Mutating a helical minibinder against a bacterial nucleotidyltransferase domain protein

The target was a bacterial polymerase beta nucleotidyltransferase domain-containing protein, or possibly one domain of it: MTPETCGLSQSVIDRICAVFANCPTVERALLYGSRAKGNYHHGSDIDLALEGRGLDETQLLALETQLDDLLLPYCIDLSRLAGIQDEALRDHIRRVGRVFYETQSILPSPLAGPDLSPSDVVGNPPHPSRRSISRP

The starting design was a minibinder of 77 residues: QTLEEVLNEAKAIYREFIRERLKEFSDASDAVYEFYRLIRRVINSSSLSPLDKRRAKQIALDKFGKKIREEMARRNQ

In silico complex, binder last:
Amino acid sequence: MTPETCGLSQSVIDRICAVFANCPTVERALLYGSRAKGNYHHGSDIDLALEGRGLDETQLLALETQLDDLLLPYCIDLSRLAGIQDEALRDHIRRVGRVFYETQSILPSPLAGPDLSPSDVVGNPPHPSRRSISRP
Amino acid sequence: QTLEEVLNEAKAIYREFIRERLKEFSDASDAVYEFYRLIRRVINSSSLSPLDKRRAKQIALDKFGKKIREEMARRNQ
């Protein structure tokens, strides 16, 4: 997110993003509303729609408190994008929304393939070396 | 205040919005966003718990946002 496109200084942006970075379930934050459309004024709200698997309303409440503690001269409205059911508002956010924050998180593979092996390998292999890595 | 009482206030705001302000808008998404801003102020000023404030916003937006879209479509025929 660049400061000149939303009317917020880089310092303000960085401080808000640092709050999100400390919450691993926040995968992305989209700016919408007047600051995303470019018709904001100095006191316009900062409207943010958050995305993330595992992000719930309790975490949003905690994030609101942490953002309030920054004592910024802005009202910040947080919503979970998945919790917004109104079609027009969702379409507005998808059309005009701008990425404000995005985590670098990577999805873990949920399946460990069956590795080898009989790891134990059938027993006494003719192999000369016996790295018993079954430890593991 | 109960969640029902706050939602009834949002309904009153919706009725006034349709009657007095909907003609200001040519785009449903702009109208719904402005309505959402109005109900946020009322809900946030309520005595509801923080969680119930968030629930009230979601319920009111979903219900009345749909009605705003429908009314705009009807008037633009």

The site combined charged and nonpolar surfaces. The target's D45, D47 and D77 formed an acidic cluster, with its Y32 nearby. One target helix presented A88, L89 and H92, just beyond a loop bearing Q85 and D86, while another placed L60 and L61 between the acidic E57 and E64. All structures and binding effects described here were computed, and none was measured.

The binder met this site with its second and third helices. From helix 2, S29 lay against the target's A88 and H92, Y33 reached toward Y32 and D47, and R40 paired with the acidic cluster. From helix 3, R54 bridged the target's E57 and E64, and R69 paired with D86. Each new design was made from the current lead, the best design up to that point, and compared with it.

The first design combined V6I, S29Y and Y33Q, and predicted binding was improved. In helix 2, the binder's S29 had touched the target's A88 and H92 and hydrogen bonded to R95. The larger Y29 rested on L89 and H92 instead, a surface well suited to an aromatic ring. The binder's Q33 kept a hydrogen bond to the target's D47 and contact with Y32 and G33, but no longer packed against D47 or L89. Position 6, in helix 1, had no lasting contact with the target. Elsewhere, the binder's Y36 lost its hold on the target's S79 and L89, and K66 lost a backbone hydrogen bond to D86. The gain could not be assigned to one mutation, and all three were carried forward.

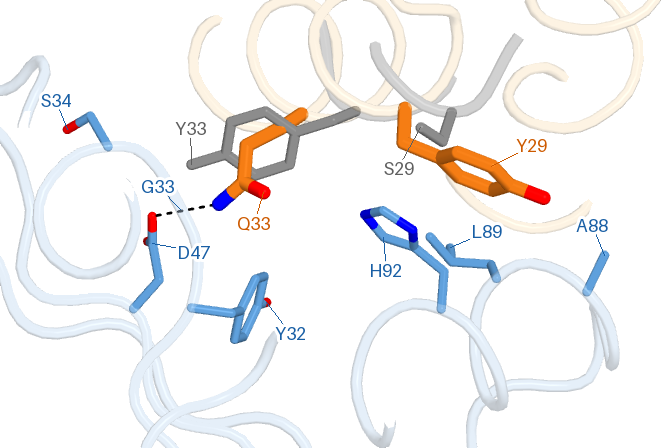
The Y33Q and S29Y mutations, with old side chains in gray, new ones in orange, and target residues including Y32, D47, L89 and H92 in blue. These views use one predicted model apiece and draw its polar contacts as dashes; only those that persist from model to model count as bonds in the text.

With V32F, Y36H and D62H, predicted binding was greatly reduced, and no reliable bound arrangement emerged. The binder's V32 and Y36, in helix 2, had only grazed the target, the former at L89 and the latter at Y32, D77 and S79. Its D62, in helix 3, had leaned on the target's Q85. A bulky phenylalanine may have crowded the interface, but the three effects could not be separated. The current lead was kept.

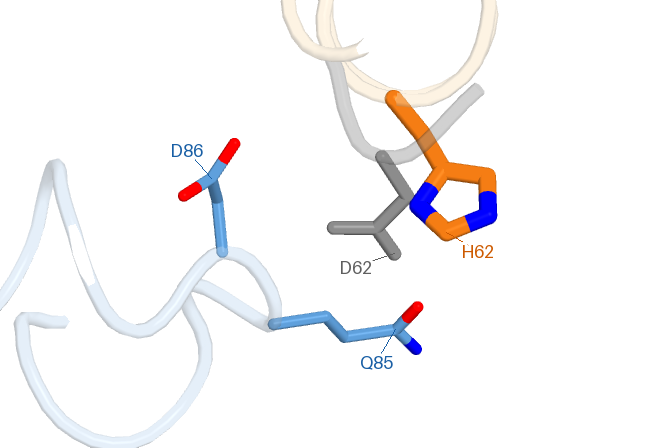
The binder's D62H mutation beside the target's Q85 and D86.

The pair R37N and R54H left predicted binding essentially unchanged. In helix 2, N37 gave up only a faint contact with the target's D45. In helix 3, R54 had formed salt bridges with the target's E57 and E64, lain across L60 and L61, and hydrogen bonded to the backbone of L78. Histidine preserved the packing and hydrogen bonded to E64, while the binder's R55 took up a salt bridge with E57 and its L51 also met E57. These neighbours may have made up for what the shorter side chain could not do. Neither mutation was adopted.

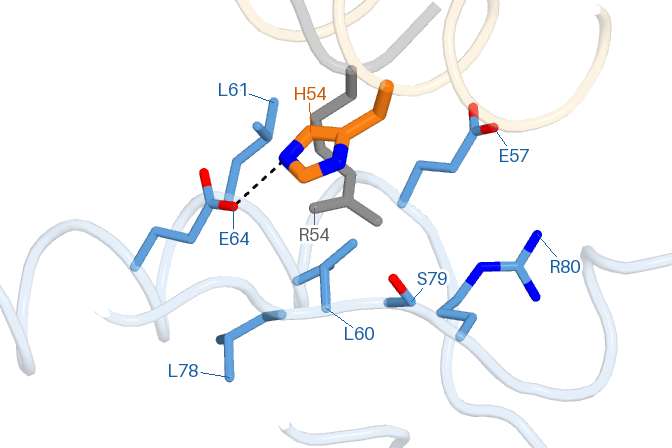
R54H on the binder, with target residues including E57, L60, L61 and E64.

A design carrying R54P and K57L was computed to be strongly unfavorable and could not be placed on the target with confidence. Proline offered none of the polar groups with which R54 had held the target's E57 and E64, and it may also have distorted helix 3, since it lacks a backbone amide hydrogen. K57L removed another positive charge, one that had lightly brushed the target's E64 and D77. Both were dropped.

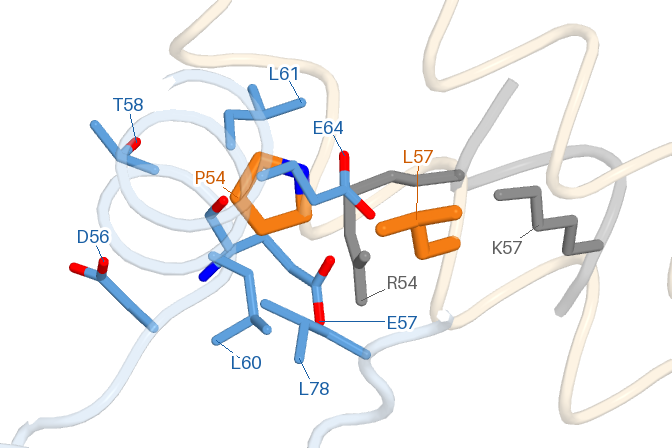
R54P and K57L, superimposed on the earlier design's pose near the target's E57, L60, L61 and E64.

Next came Y29I, R54E and R69I, which sharply reduced predicted binding and left the pose unresolved. Together they removed the ring that had covered the target's L89 and H92, put a negative charge where the binder had faced E57 and E64, and took away the arginine paired with D86. Any of these could have contributed, and the current lead stood.

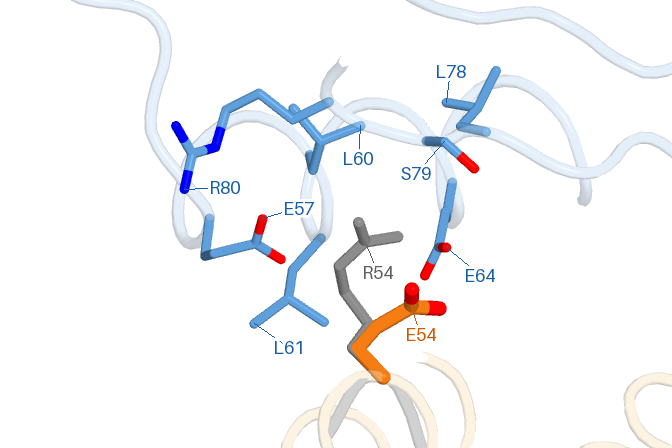
R54E laid onto the earlier design's pose, among the target's E57, L60, L61 and E64.

On its own, D62H reduced predicted binding. The binder adopted a different pose: whereas D62 had sat against the target's Q85, H62 hydrogen bonded to D45 and touched C75. This suggested that aspartate helped favor the original placement, or that histidine made a competing one more attractive. The loss was smaller than when V32F and Y36H had accompanied it, so one or both of those had probably added to the damage. D62 was retained.

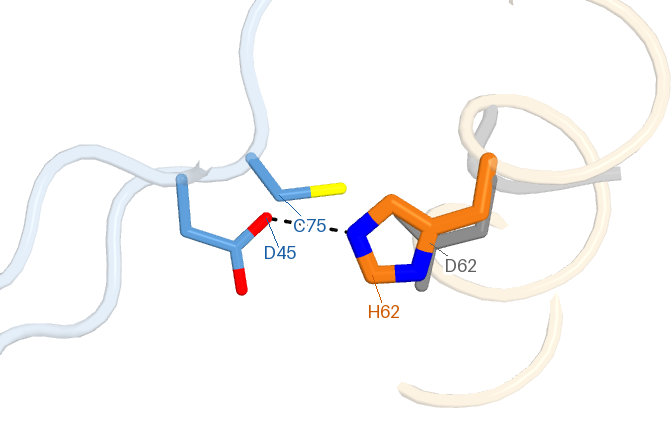
D62H near the target's D45 and C75, with the old binder laid onto the new pose.

The single mutation R40F was computed to be highly unfavorable, yielding no convincing complex. From helix 2, R40 had made salt bridges with the target's D45, D47 and D77. Arginine suits such a cluster because its broad, positively charged tip can donate hydrogen bonds in several directions. Phenylalanine presumably left those carboxylates without a partner, and it was discarded.

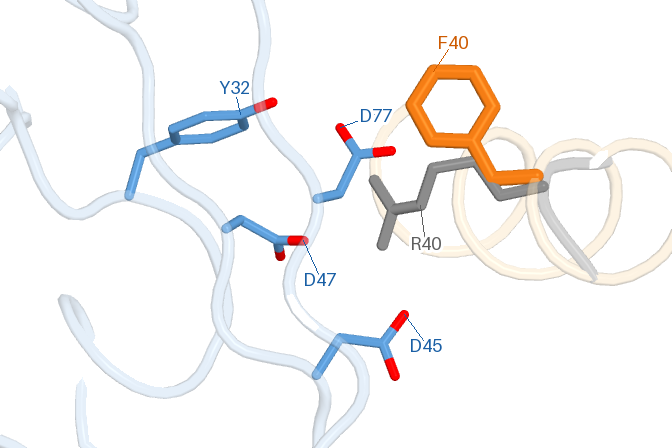
R40F placed on the earlier design's pose, with the target's Y32, D45, D47 and D77.

Returning position 29 to serine, Y29S, greatly reduced predicted binding. No dependable pose remained once the ring that had lain on the target's L89 and H92 was gone. This isolated the tyrosine as an important part of the current lead, where it stayed. The starting design had formed an interface with S29, but it also had Y33, which hinted that helix 2 needed an aromatic ring in at least one of these places.

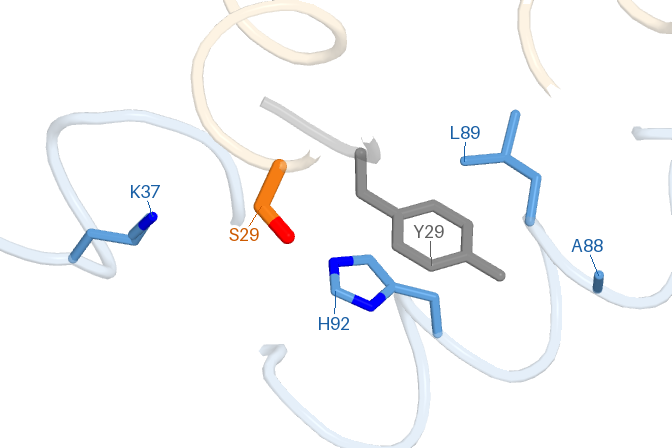
Y29S overlaid on the earlier design's pose, alongside the target's K37, A88, L89 and H92.

Predicted binding was also much reduced by R54T, which left the binder's placement uncertain. Threonine was probably too short to cover the target's L60 and L61 while reaching E64, as both arginine and histidine had done, and its branched side chain is a poor fit for helices. The current lead kept R54.

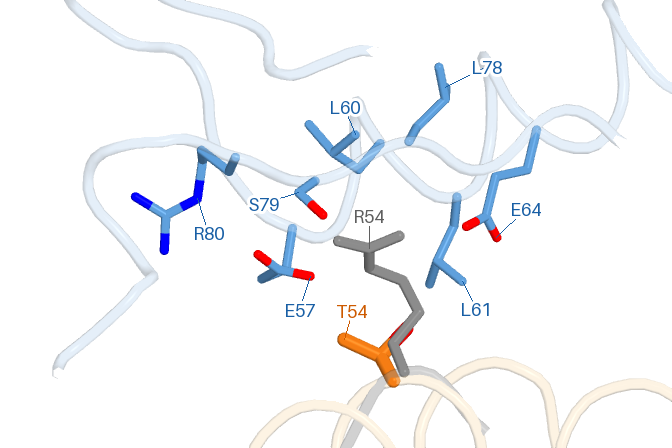
R54T set on the earlier design's pose, with target residues including E57, L60, L61 and E64.

Two mutations in helix 1, K11F and L22E, improved predicted binding. Neither position made persistent contact with the target before or after, so the contacts did not explain the gain. An effect on the binder's own fold was possible, though neither mutation was tested alone. Both became part of the current lead.

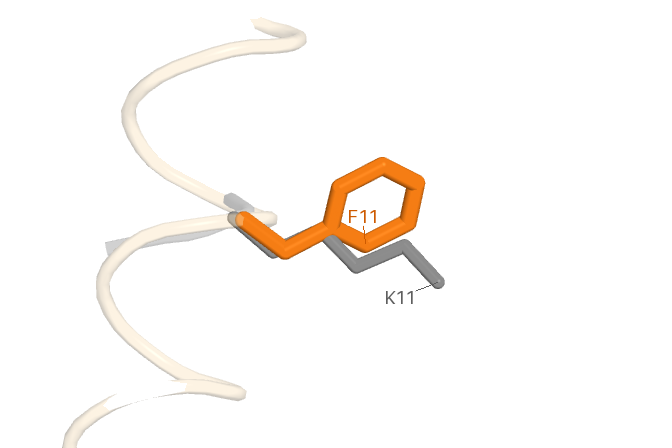
K11F on the binder, with no target residue close enough to be drawn.

In helix 3, K63I was computed to be unfavorable. Neither lysine nor isoleucine engaged the target steadily, so again the interface offered no direct explanation. A branched, nonpolar residue may simply have suited this stretch of helix less well. K63 was kept.

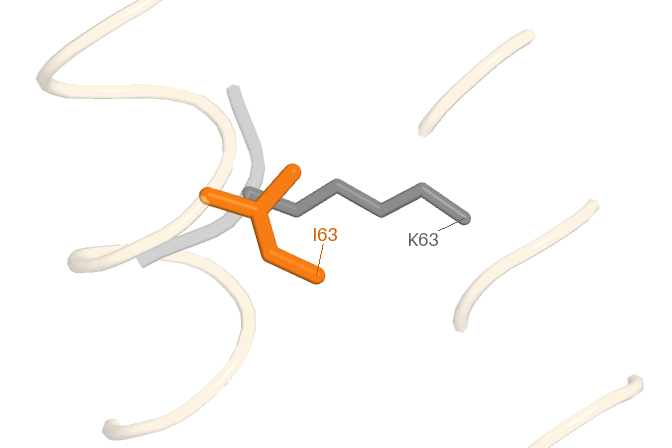
The binder's K63I mutation, with no target residue near enough to show.

Combining R21K, Y29S and R54L reduced predicted binding severely, and no well-defined pose was found. R21K was a conservative change at a helix 1 position with no stable target contact. Y29S again removed the ring from the target's L89 and H92, and leucine at position 54 could offer no polar partner to E57 or E64. Because Y29S had already been so costly alone, the leucine's share was unknown. None of the three was retained.

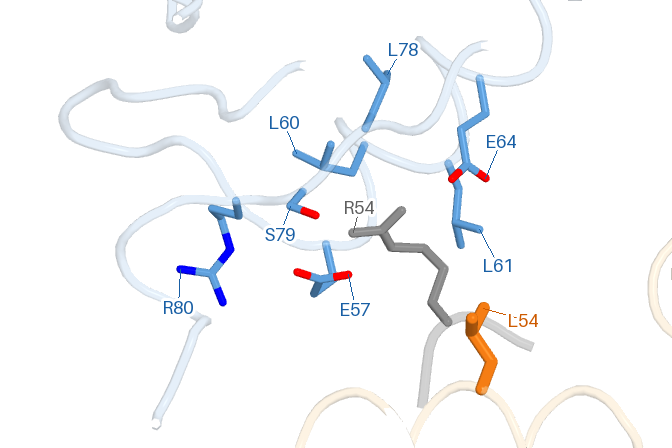
R54L superimposed on the earlier design's pose, by the target's E57, L60, L61 and E64.

Tested alone, R54E was computed to be very unfavorable, with no trustworthy bound structure. The arginine had sat between the target's E57 and E64, and a glutamate there would be expected to repel both. Nor could it donate the hydrogen bond to the backbone of L78. This charge reversal was enough for a large loss without Y29I or R69I, and the current lead remained in place.

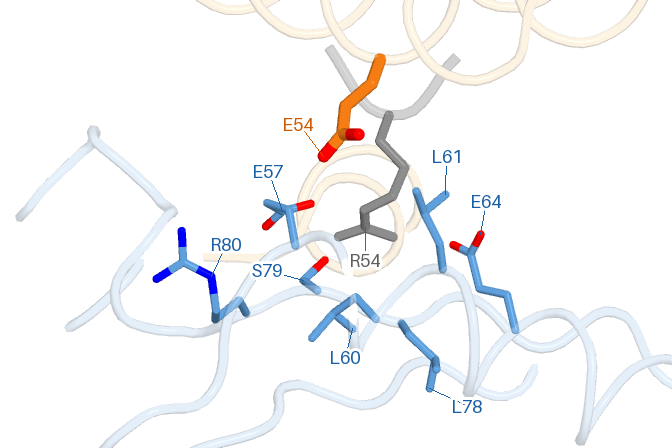
R54E on the earlier design's pose, with target residues including E57, E64 and L78.

For Y29S, Q33L and D62R together, predicted binding was far lower, and the complex could not be modelled with confidence. Besides losing the Y29 ring, the binder lost the amide with which Q33 had hydrogen bonded to the target's D47. It also reversed the charge of D62, which in the current lead touched the target's Q85 and hydrogen bonded to its backbone. With Y29S present, little could be concluded about the other two, and the design was set aside.

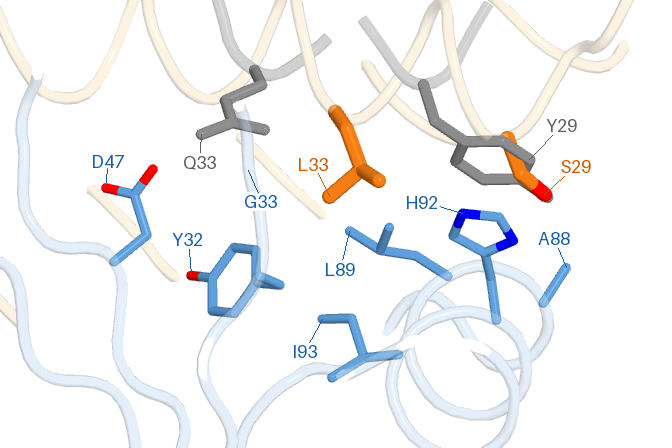
Q33L and Y29S on the binder, with target residues including Y32, D47, L89 and H92.

The set Y36F, R54L and D62E likewise reduced predicted binding by a large margin and gave no clear pose. The binder's Y36, which had rested on the target's D77, lost its hydroxyl, and the acidic side chain beside the target's Q85 grew longer. R54L was the most drastic chemical change and the likeliest cause, since it removed the polar link to E57 and E64, but it was not isolated. The current lead did not change.

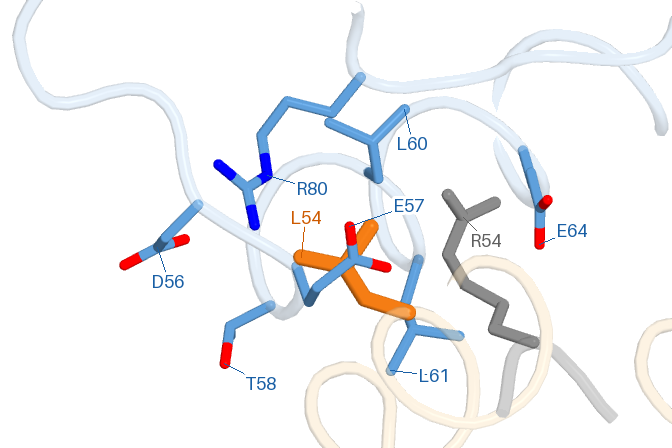
R54L laid onto the earlier design's pose, near the target's E57, L60, L61, E64 and R80.

Q33Y restored the starting residue at position 33, and predicted binding was improved. Glutamine had touched the target's G33 and hydrogen bonded to D47. The tyrosine nestled against Y32, L89, H92 and I93 and hydrogen bonded to H92, while the binder's L61 gained contact with the target's I84. The ring probably helped by covering more nonpolar surface while still offering a polar tip. In the starting design it had bonded to D47 instead, so the same residue found different partners in a different background. The result also suggested that the first design had gained despite Y33Q. This design became the current lead.

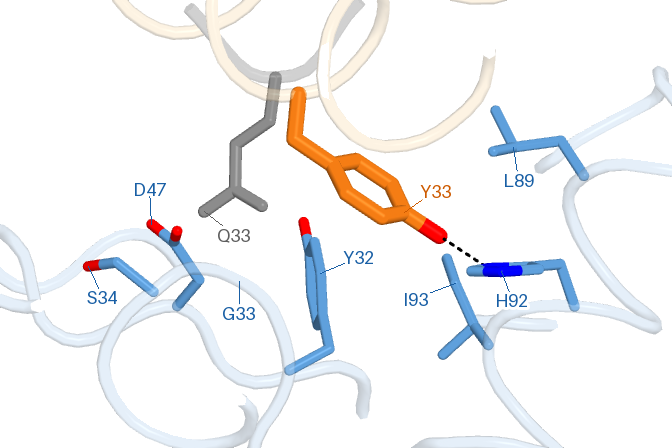
Q33Y on the binder, with target residues including Y32, D47, L89, H92 and I93.

A design with Y29S, L51K and K63S was computed to be unfavorable. S29 resumed its contacts with the target's A88, H92 and R95 but did not cover L89. In helix 3, K51 only skimmed the target's L61, which leucine had packed against, and position 63 still had no steady contact. The binder's V32 picked up the target's A88, and Y33 picked up G33 and D47, but the binder's L61 and D62 let go of I84 and Q85. A pose survived here, unlike in the earlier Y29S designs, perhaps because Y33 partly compensated. The loss could not be pinned on one mutation, and none was kept.

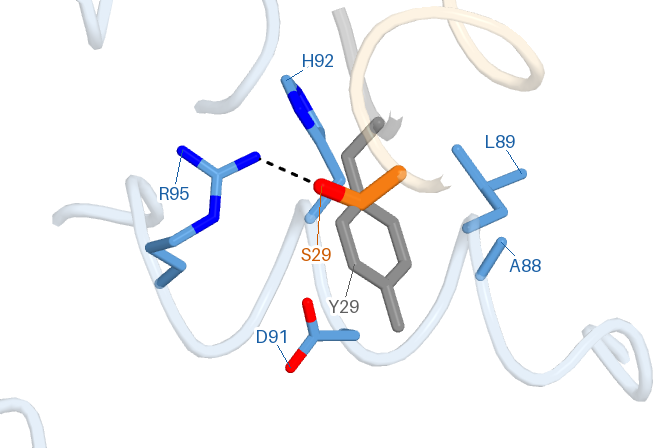
Y29S on the binder, beside the target's A88, L89, D91, H92 and R95.

The best design overall was the one produced by Q33Y. It differed from the start by V6I, K11F, L22E and S29Y, its predicted binding was greatly improved over the start, and its interface was modelled with confidence.

Its sequence was: QTLEEILNEAFAIYREFIREREKEFSDAYDAVYEFYRLIRRVINSSSLSPLDKRRAKQIALDKFGKKIREEMARRNQ

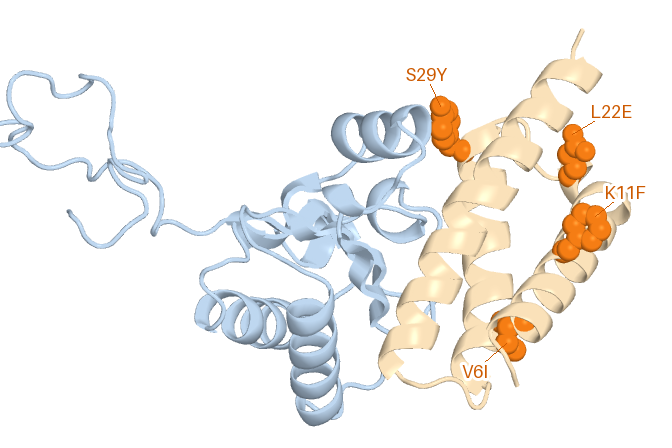
The whole final complex, with the target in pale blue, the binder in pale orange, and side chains that differ from the start as orange spheres.

The predictions favored a binder with aromatic rings on the target's L89 and H92 and arginines facing its acidic patches. Tyrosines at binder positions 29 and 33 supplied the rings, and R40 served the target's D45, D47 and D77. Position 54 called for a side chain that could both cover the target's L60 and L61 and make a polar contact with E64. Arginine did so, and histidine, tried alongside R37N, did about as well. Around these anchors, the binder's nonpolar V32, L51 and L61 met nonpolar target residues, its D30, K57 and R69 paired with the target's K37, D77 and D86 respectively, and its D62 held the backbone of Q85 and D86.

The predictions disfavored serine at binder position 29, phenylalanine at 40, histidine at 62, and glutamate or threonine at 54, with proline and leucine there suspect from combined mutations only. They also favored keeping the F11 and E22 pair and avoiding isoleucine at 63, although none of those positions steadily touched the target.